# A nanobody against an Actinomycetes toxin, side chain by side chain

The nanobody covers a mixed surface on its target, a toxin from Actinomycetes: aromatic residues in loops and a strand, an exposed lysine, and a helix bearing both acidic and very small side chains.

Target sequence: MDRIEREILIEAPIARVWTLVTRPGWWIGDGDPSVHTFTEKDGHVVVHDPKYGDFPIHPAGSDEPRYVAYRSPWAGASTLVEFFLSESGAGTLLRVVESGFDSLELSDTERGEAVDGNTKGWEAQMAHAKRLTE

Starting nanobody: QVQLQESGGGSVQAGGSLRLSCVASGSIFRIIVTDWYRQAPGKQRELVAGINSNGNTYYGDFVKGRFTISRDNAKNTVYLQMDSLKPEDTAVYYCAAIRRAGPPGFYTYWGHGTQVTVSS

Folding the sequences together gives this model.
């Protein structure tokens, strides 16, 4: 229960999906990452969403065009968010993995709510990724 | 974990004013957005106004400067001042609070709503 994995087939070339997933914090908000502005800091980017606020997003590795990862903020902590891309015919299989919920200082009930809420959040954001890139 | 109580609804004649209140209680530490929505019978729920933790405000297009959202942090209360009311503003008005967790998982809490009726 400390790991979320979701996958979606996007009918677009891998380079197009790569452009989206390398935008820091593209998964923040209501499905339009173009509203974001950014402040660059040493080693990370603060994503400013006009509705939801500010999110420090730390890079956590990449292997273009197949993999990119970030540390995603929770109050005083973070989870690891990993995006995996592979070609599937003329399209792209995009997979997200979020992990490290057990490192958050949450009760068992709160951790369950976090995993459930972020599972639904990833389902929505993966659908947005498909819409934005097709 | 978060409870929202709306008040200030009622009946008013066209051109009149009402002030709605949304009082938050419970685990309110990480509320980052408070919105007002409305729903008229047979219509979809639509955004009226919102305010975030930075104090930035936004309004639905139909508001046209007639409504003002504001916040009193000492009372954990968000207000919607509604001026120049029209019969078209008749609806149930809902307060919604968004609690920050970790993206993309934002938790939304809804109040039970307060009726606003504007007669001609």
């Amino acid at each position: 229960m400390d790991r979320i994995e979701r996958e979606i087939l996007i009918e677009a070339p891998i380079a197009r999906v790569w452009t989206l997933v390398t935008r820091p914090g593209w998964w923040i908000g209501d499905g339009d990452p173009s509203v974001h502005t950014f402040t660059e800091k040493d080693g990370h980017v603060v994503v400013h969403d006009p509705k939801y606020g500010d999110f420090p997003i730390h890079p956590a590795g990449s292997d273009e065009p197949r993999y990119v990862a970030y540390r995603s903020p929770w109050a005083g902590a973070s989870t690891l968010v990993e995006f995996f891309l592979s070609e599937s015919g003329a399209g792209t299989l995009l997979r997200v993995v979020e992990s490290g919920f057990d490192s958050l200082e949450l009760s068992d009930t709160e951790r369950g709510e976090a995993v459930d809420g972020n599972t639904k959040g990833w389902e929505a954001q993966m659908a947005h990724a498909k819409r934005l890139t097709e | 974990q978060v409870q929202l109580q709306e008040s200030g609804g009622g009946s008013v004649q066209a051109g009149g004013s009402l002030r709605l209140s949304c009082v938050a209680s419970g685990s309110i530490f990480r509320i980052i957005v408070t919105d007002w929505y409305r729903q008229a019978p047979g219509k979809q729920r639509e955004l009226v106004a919102g305010i975030n933790s930075n104090g930035n405000t936004y309004y639905g297009d139909f508001v046209k400067g007639r409504f003002t959202i504001s916040r009193d942090n000492a009372k954990n209360t968000v207000y919607l001042q509604m001026d120049s009311l029209k019969p078209e503003d008749t609806a149930v008005y809902y307060c919604a609070a968004i609690r920050r967790a970790g993206p993309p998982g934002f938790y939304t809490y809804w109040g039970h709503g307060t009726q606003v009726t504007v007669s001609s």

Residues are numbered sequentially along each chain, not by an antibody scheme. Each step makes substitutions in the binder, starting from the running best. Every structure here, like every gain or loss, is computed rather than measured.

## CDR3 and the target helix

Binder P104 nestles among target W27, G121, W122 and Q125, while binder Y107 hydrogen-bonds to the backbone of target E113 and A114. What does P104V/Y107A do?

Result: Predicted affinity is lower, and the starting design stays. The variant cannot be placed reliably on the target, so contacts offer no explanation.

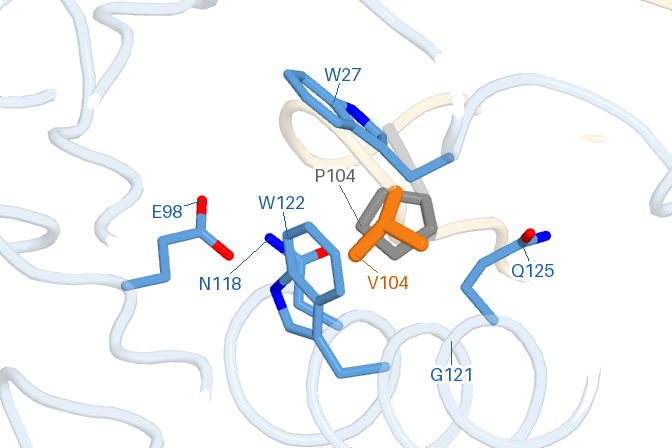
P104V beside target W27, W122 and Q125, with the old side chain gray, the new one orange and target residues blue. The close-ups each come from a single predicted structure, whose polar contacts are dashed; a bond that most other predictions lack is treated as absent in the text.

Binder N56, in CDR2, grazes target P50, and binder A101 rests on target W74. How does N56D/A101V fare?

Result: It is predicted to bind far more tightly and becomes the running best. V101 lies against target A114 and G117, its backbone hydrogen-bonding to target N118, while D56 remains peripheral. Binder R99 gains a salt bridge to target E113, and binder N54 a hydrogen bond to target D54. Valine may fill space over the helix's small residues, though neither substitution is tested alone.

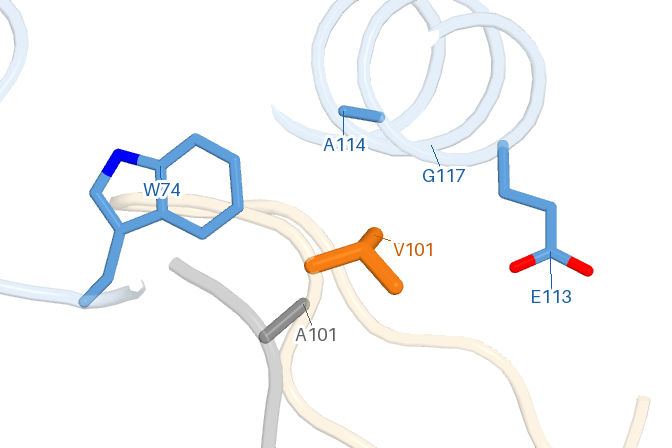
A101V with target W74, E113, A114 and G117.

Binder I28 has no lasting contact, whereas binder R100 leans on target F55 and hydrogen-bonds to target S72 and the P73 backbone. What follows from I28T/R100N?

Result: The pair underperforms in silico and is dropped. N100 only brushes target F55, probably because asparagine lacks arginine's reach.

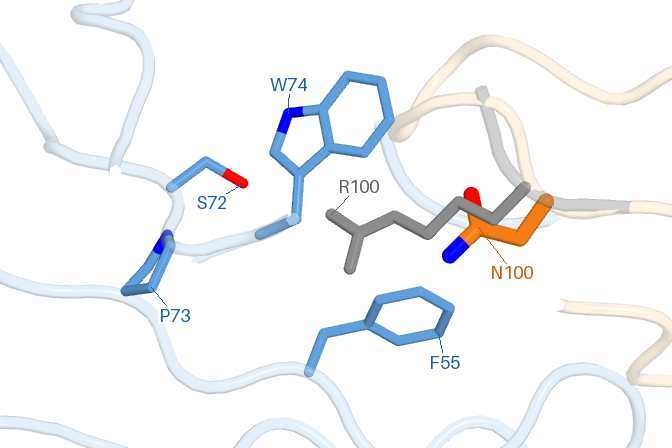
R100N near target F55, S72, P73 and W74.

Binder G102 skims target W74 and N118, and binder Y107 lies on target E113 while hydrogen-bonding to D116. What about G102R/Y107F?

Result: Predicted affinity is much lower, so neither is kept. R102 reaches target P73 and W74, and F107 keeps E113 but has no hydroxyl for D116. The binder shifts, and its V101 loses the bond to target N118, suggesting that the new contacts come at the expense of the loop's fit.

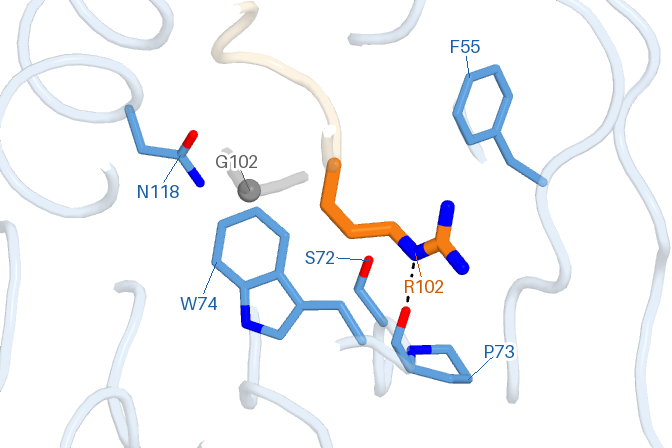
G102R among target P73, W74 and N118.

Binder R30 touches target A75, and the backbone of binder G105 hydrogen-bonds to target N118. Where does R30K/G105S lead?

Result: The variant is predicted to bind far more weakly and is set aside. K30 scarcely reaches target A75, while S105 presses against target G117 and N118. Binder V101 loses its bond to N118, so a side chain at 105 may crowd the loop against the helix.

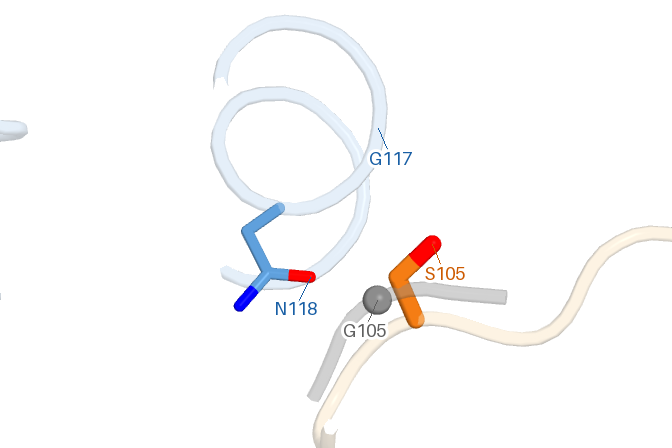
G105S beside target G117 and N118.

Binder G105 still bonds to target N118, and binder Y107 to target D116 beside E113. How does G105A/Y107E compare?

Result: It underperforms badly in silico, leaving the running best in place. A105 touches target N118, E107 finds no stable partner, and binder R99 loses its salt bridge. Glutamate is plausibly repelled by the acidic helix, and alanine may add crowding.

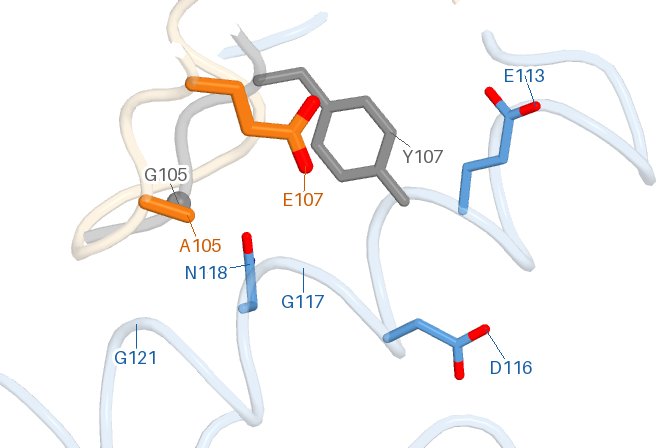
G105A/Y107E facing target E113, D116, G117 and N118.

## Around target P50 to F55

Binder I98 and F106 both sit against the ring of target Y52. What happens with I98T/F106Y?

Result: The combination is predicted to be very harmful and is discarded. Y106 keeps the ring contact, T98 loses it, and binder N52 lets go of the backbone of target P50 and K51. A smaller, more polar residue at 98 probably covers the tyrosine less well, although the added hydroxyl at 106 could also matter.

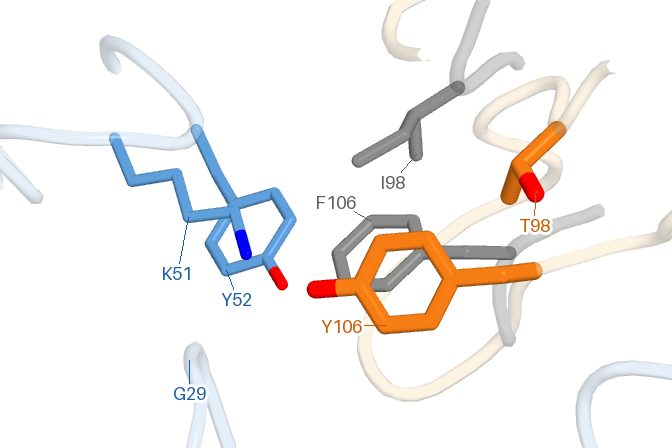
I98T/F106Y around target K51 and Y52.

Binder F29 makes no consistent contact, and binder Y58 lies along target K51. What would you expect of F29S/Y58R?

Result: Predicted affinity is higher, making this the running best. S29 stays off the target, and R58 meets target K51 as tyrosine did. The contacts do not explain the gain.

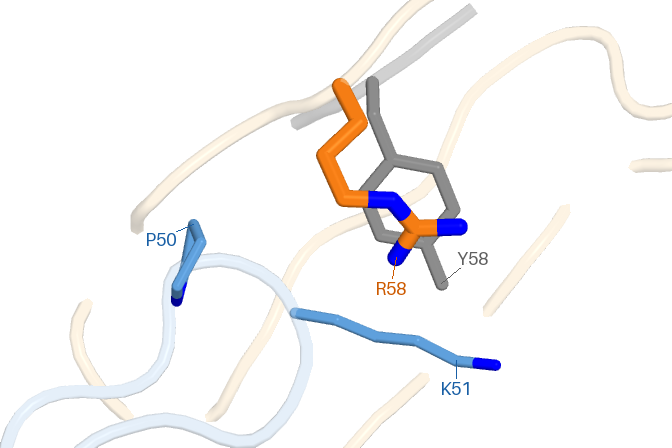
Y58R next to target P50 and K51.

Binder R58 now touches target K51, while binder R100 spans target F55 and W74 and bonds to the P73 backbone. What does R58I/R100L bring?

Result: This design is predicted to bind much more weakly and is not kept. I58 loses contact, L100 retains only target F55, and binder N52 and V101 lose their bonds to the target. The branched side chains seem too short to replace the arginines.

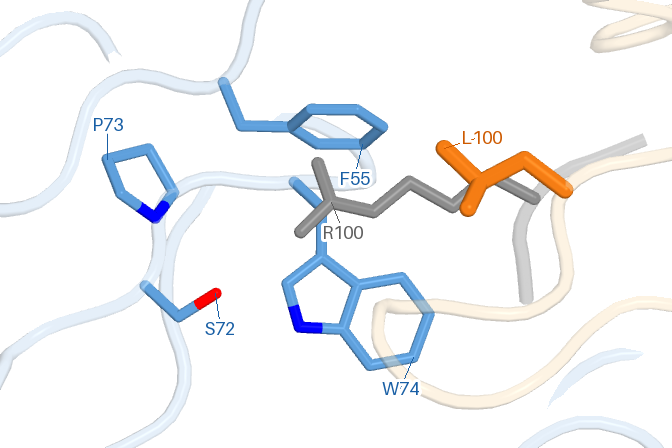
R100L with target F55, P73 and W74.

Binder R30 rests on target A75, and binder N52 hydrogen-bonds to the backbone of target P50 and K51. How does the interface respond to R30D/N52D?

Result: Predicted affinity is far lower, and the running best stands. D30 makes no steady contact, and D52 merely grazes the target loop. Aspartate lacks asparagine's amide donor, which likely matters opposite backbone carbonyls.

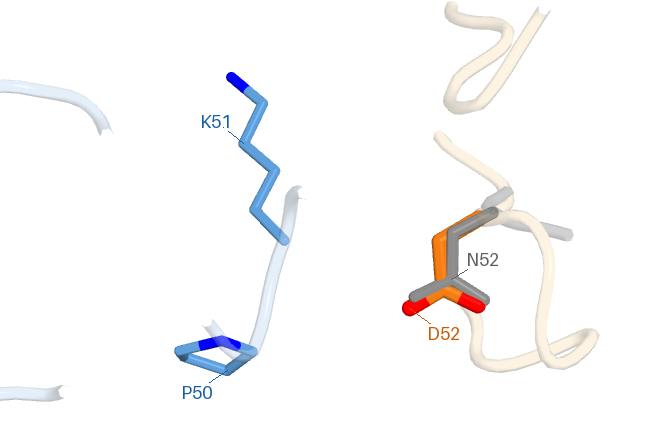
N52D near target P50 and K51, with the old binder laid onto the new pose.

Starting from those same contacts of binder R30 and N52, what does R30L/N52Q do?

Result: It underperforms in silico and is dropped. L30 keeps target A75, while Q52 bonds to the target P50 backbone and touches G53, but gives up K51. Binder G105 also loses its bond to target N118. The longer amide may fit less precisely, though leucine's share is unknown.

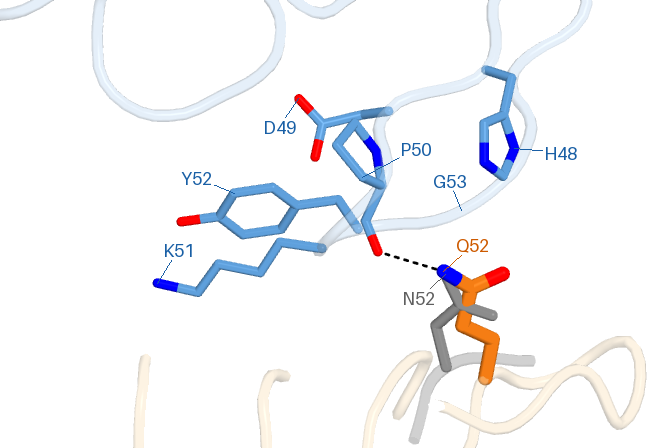
N52Q alongside target P50, K51 and G53.

## The CDR3 tip and the aromatic patch

Binder D56 now hydrogen-bonds to target H48, and binder P103 contacts target W27, W74, V81 and E98. What comes of D56V/P103L?

Result: The pair outperforms the running best in silico and replaces it. V56 only brushes target P50. L103 settles on target I28 and F55, its backbone bonding to N118, and binder P104 gains target W27 and Q125, although binder V101 loses its own N118 bond. Unlike proline, leucine has a backbone NH to donate, and its side chain may suit this hydrophobic patch, but its effect is not isolated.

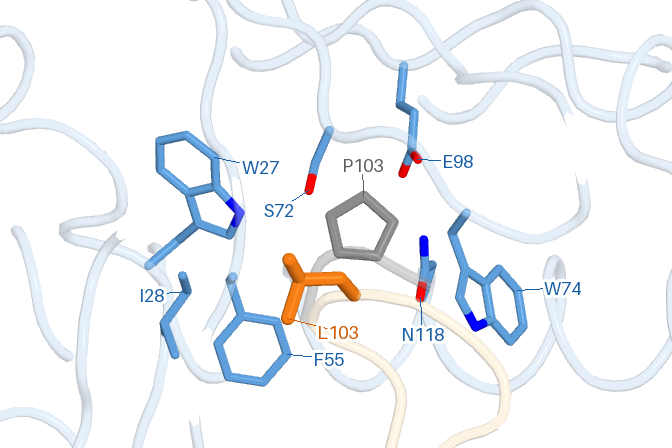
P103L among target W27, I28, F55, W74 and N118.

Binder R100 lies across target F55 and W74, with binder V101 now against target E113. How does R100Y/V101Y perform?

Result: It is predicted to be strongly harmful and is rejected. Y100 meets target F55 and bonds to the P73 backbone, and Y101 covers target E113 and A114. Binder Y107, however, loses target E113 and D116, perhaps displaced by the added bulk.

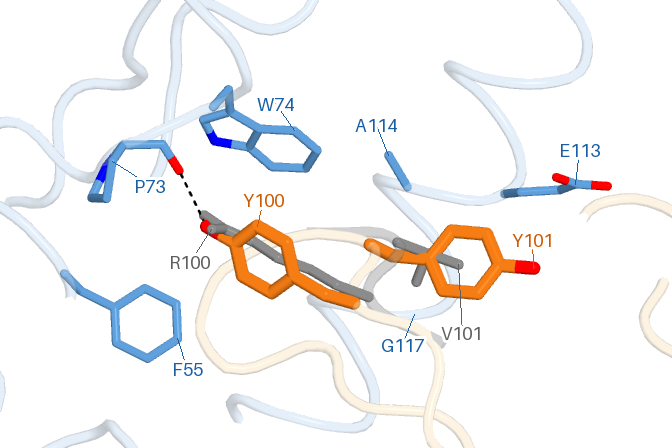
R100Y/V101Y with target F55, P73, E113 and A114.

Binder D35, initially salt-bridged to target K51, now hardly touches it, and binder L103 sits on target I28 and F55. What about D35E/L103E?

Result: The variant is predicted to bind more weakly, so the running best remains. E35 is still marginal. E103 keeps the backbone bond to target N118 but loses the hydrophobic contacts, which suggests that this patch prefers a nonpolar side chain.

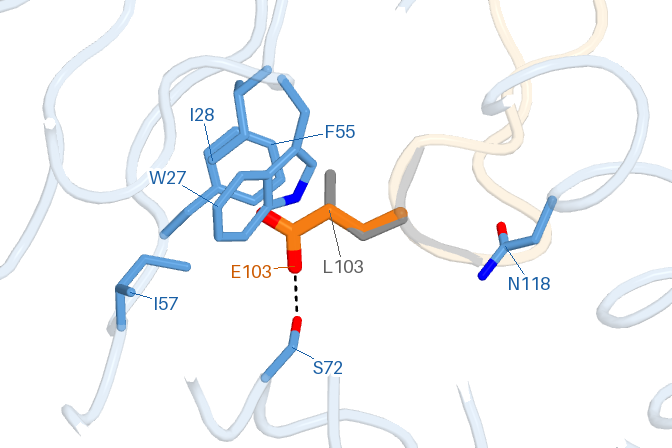
L103E beside target I28, F55 and N118.

Binder I32 leans on target Y52, and binder G105 bonds through its backbone to target N118. Which way does I32Y/G105S go?

Result: Predicted affinity is much lower, and neither is carried forward. Y32 moves to target F55, S105 hydrogen-bonds to target G117 and N118, and binder L103 leaves target I28 for W74 and V81. The new bonds apparently do not repay the rearrangement, which either substitution could cause.

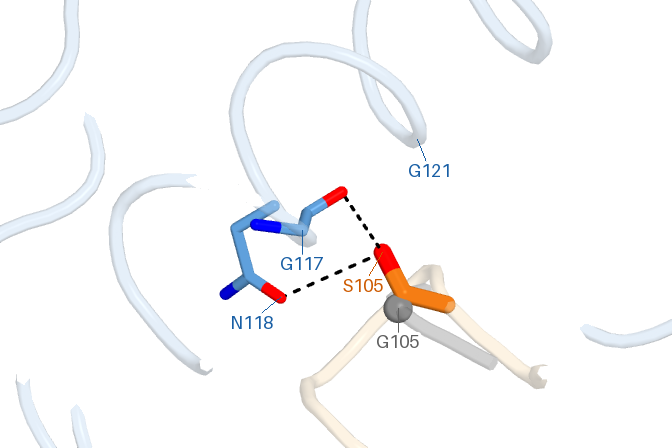
G105S against target G117, N118 and G121.

Binder R99 forms a salt bridge with target E113, while binder G102 lightly touches target W74 and N118. What is the effect of R99F/G102P?

Result: It underperforms by a wide margin in silico and is discarded. P102 contacts target W74, T79, F101 and L104 and bonds through its backbone to N118. F99 finds no partner, though, and binder Y107 loses target D116. Losing these polar links to the helix may outweigh proline's added contacts.

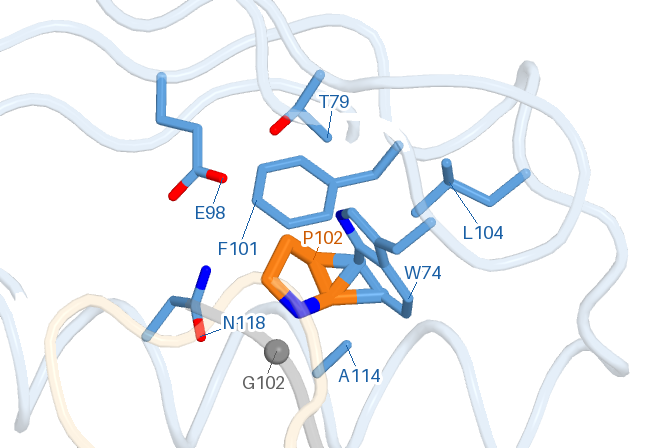
G102P among target W74, T79, F101, L104 and N118.

## The whole interface

The best design overall carries F29S/N56V/Y58R/A101V/P103L. It has a confidently modelled interface and is predicted to bind far more tightly than the start.

Final nanobody: QVQLQESGGGSVQAGGSLRLSCVASGSISRIIVTDWYRQAPGKQRELVAGINSNGVTRYGDFVKGRFTISRDNAKNTVYLQMDSLKPEDTAVYYCAAIRRVGLPGFYTYWGHGTQVTVSS

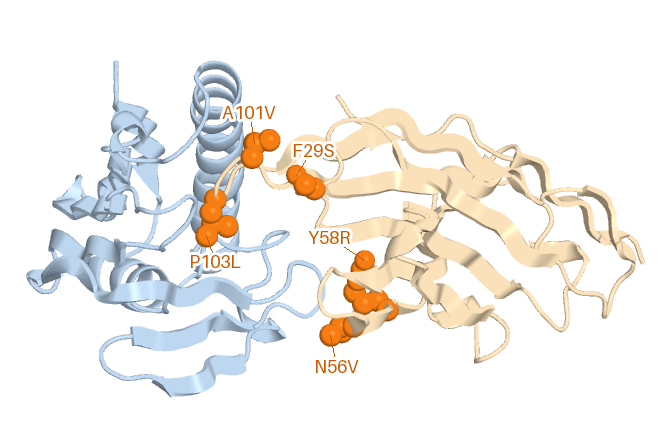
The final complex, with the target pale blue, the binder pale orange and side chains that differ from the start as orange spheres.

What does this target want? Substitutions always come in pairs here, so preferences at single positions are inferences. The predictions favor a nonpolar CDR3 tip, with binder V101 against the helix, L103 on target I28 and F55, and binder P104 by target W27 and W122. They favor keeping binder R99 and Y107 for the acidic target E113 and D116, and the long binder R100 across target F55 and W74. They also favor hydrophobic binder I32, I98 and F106 around target Y52, with the short amide of binder N52 and the long side chain of R58 at target K51.

The predictions argue against replacing the binder's glycines at 102 and 105, placing acids at 52, 103 or 107, and adding aromatic rings at 99 to 101. In these models, new contacts often fail to help when the surrounding hydrogen bonds and salt bridge are given up.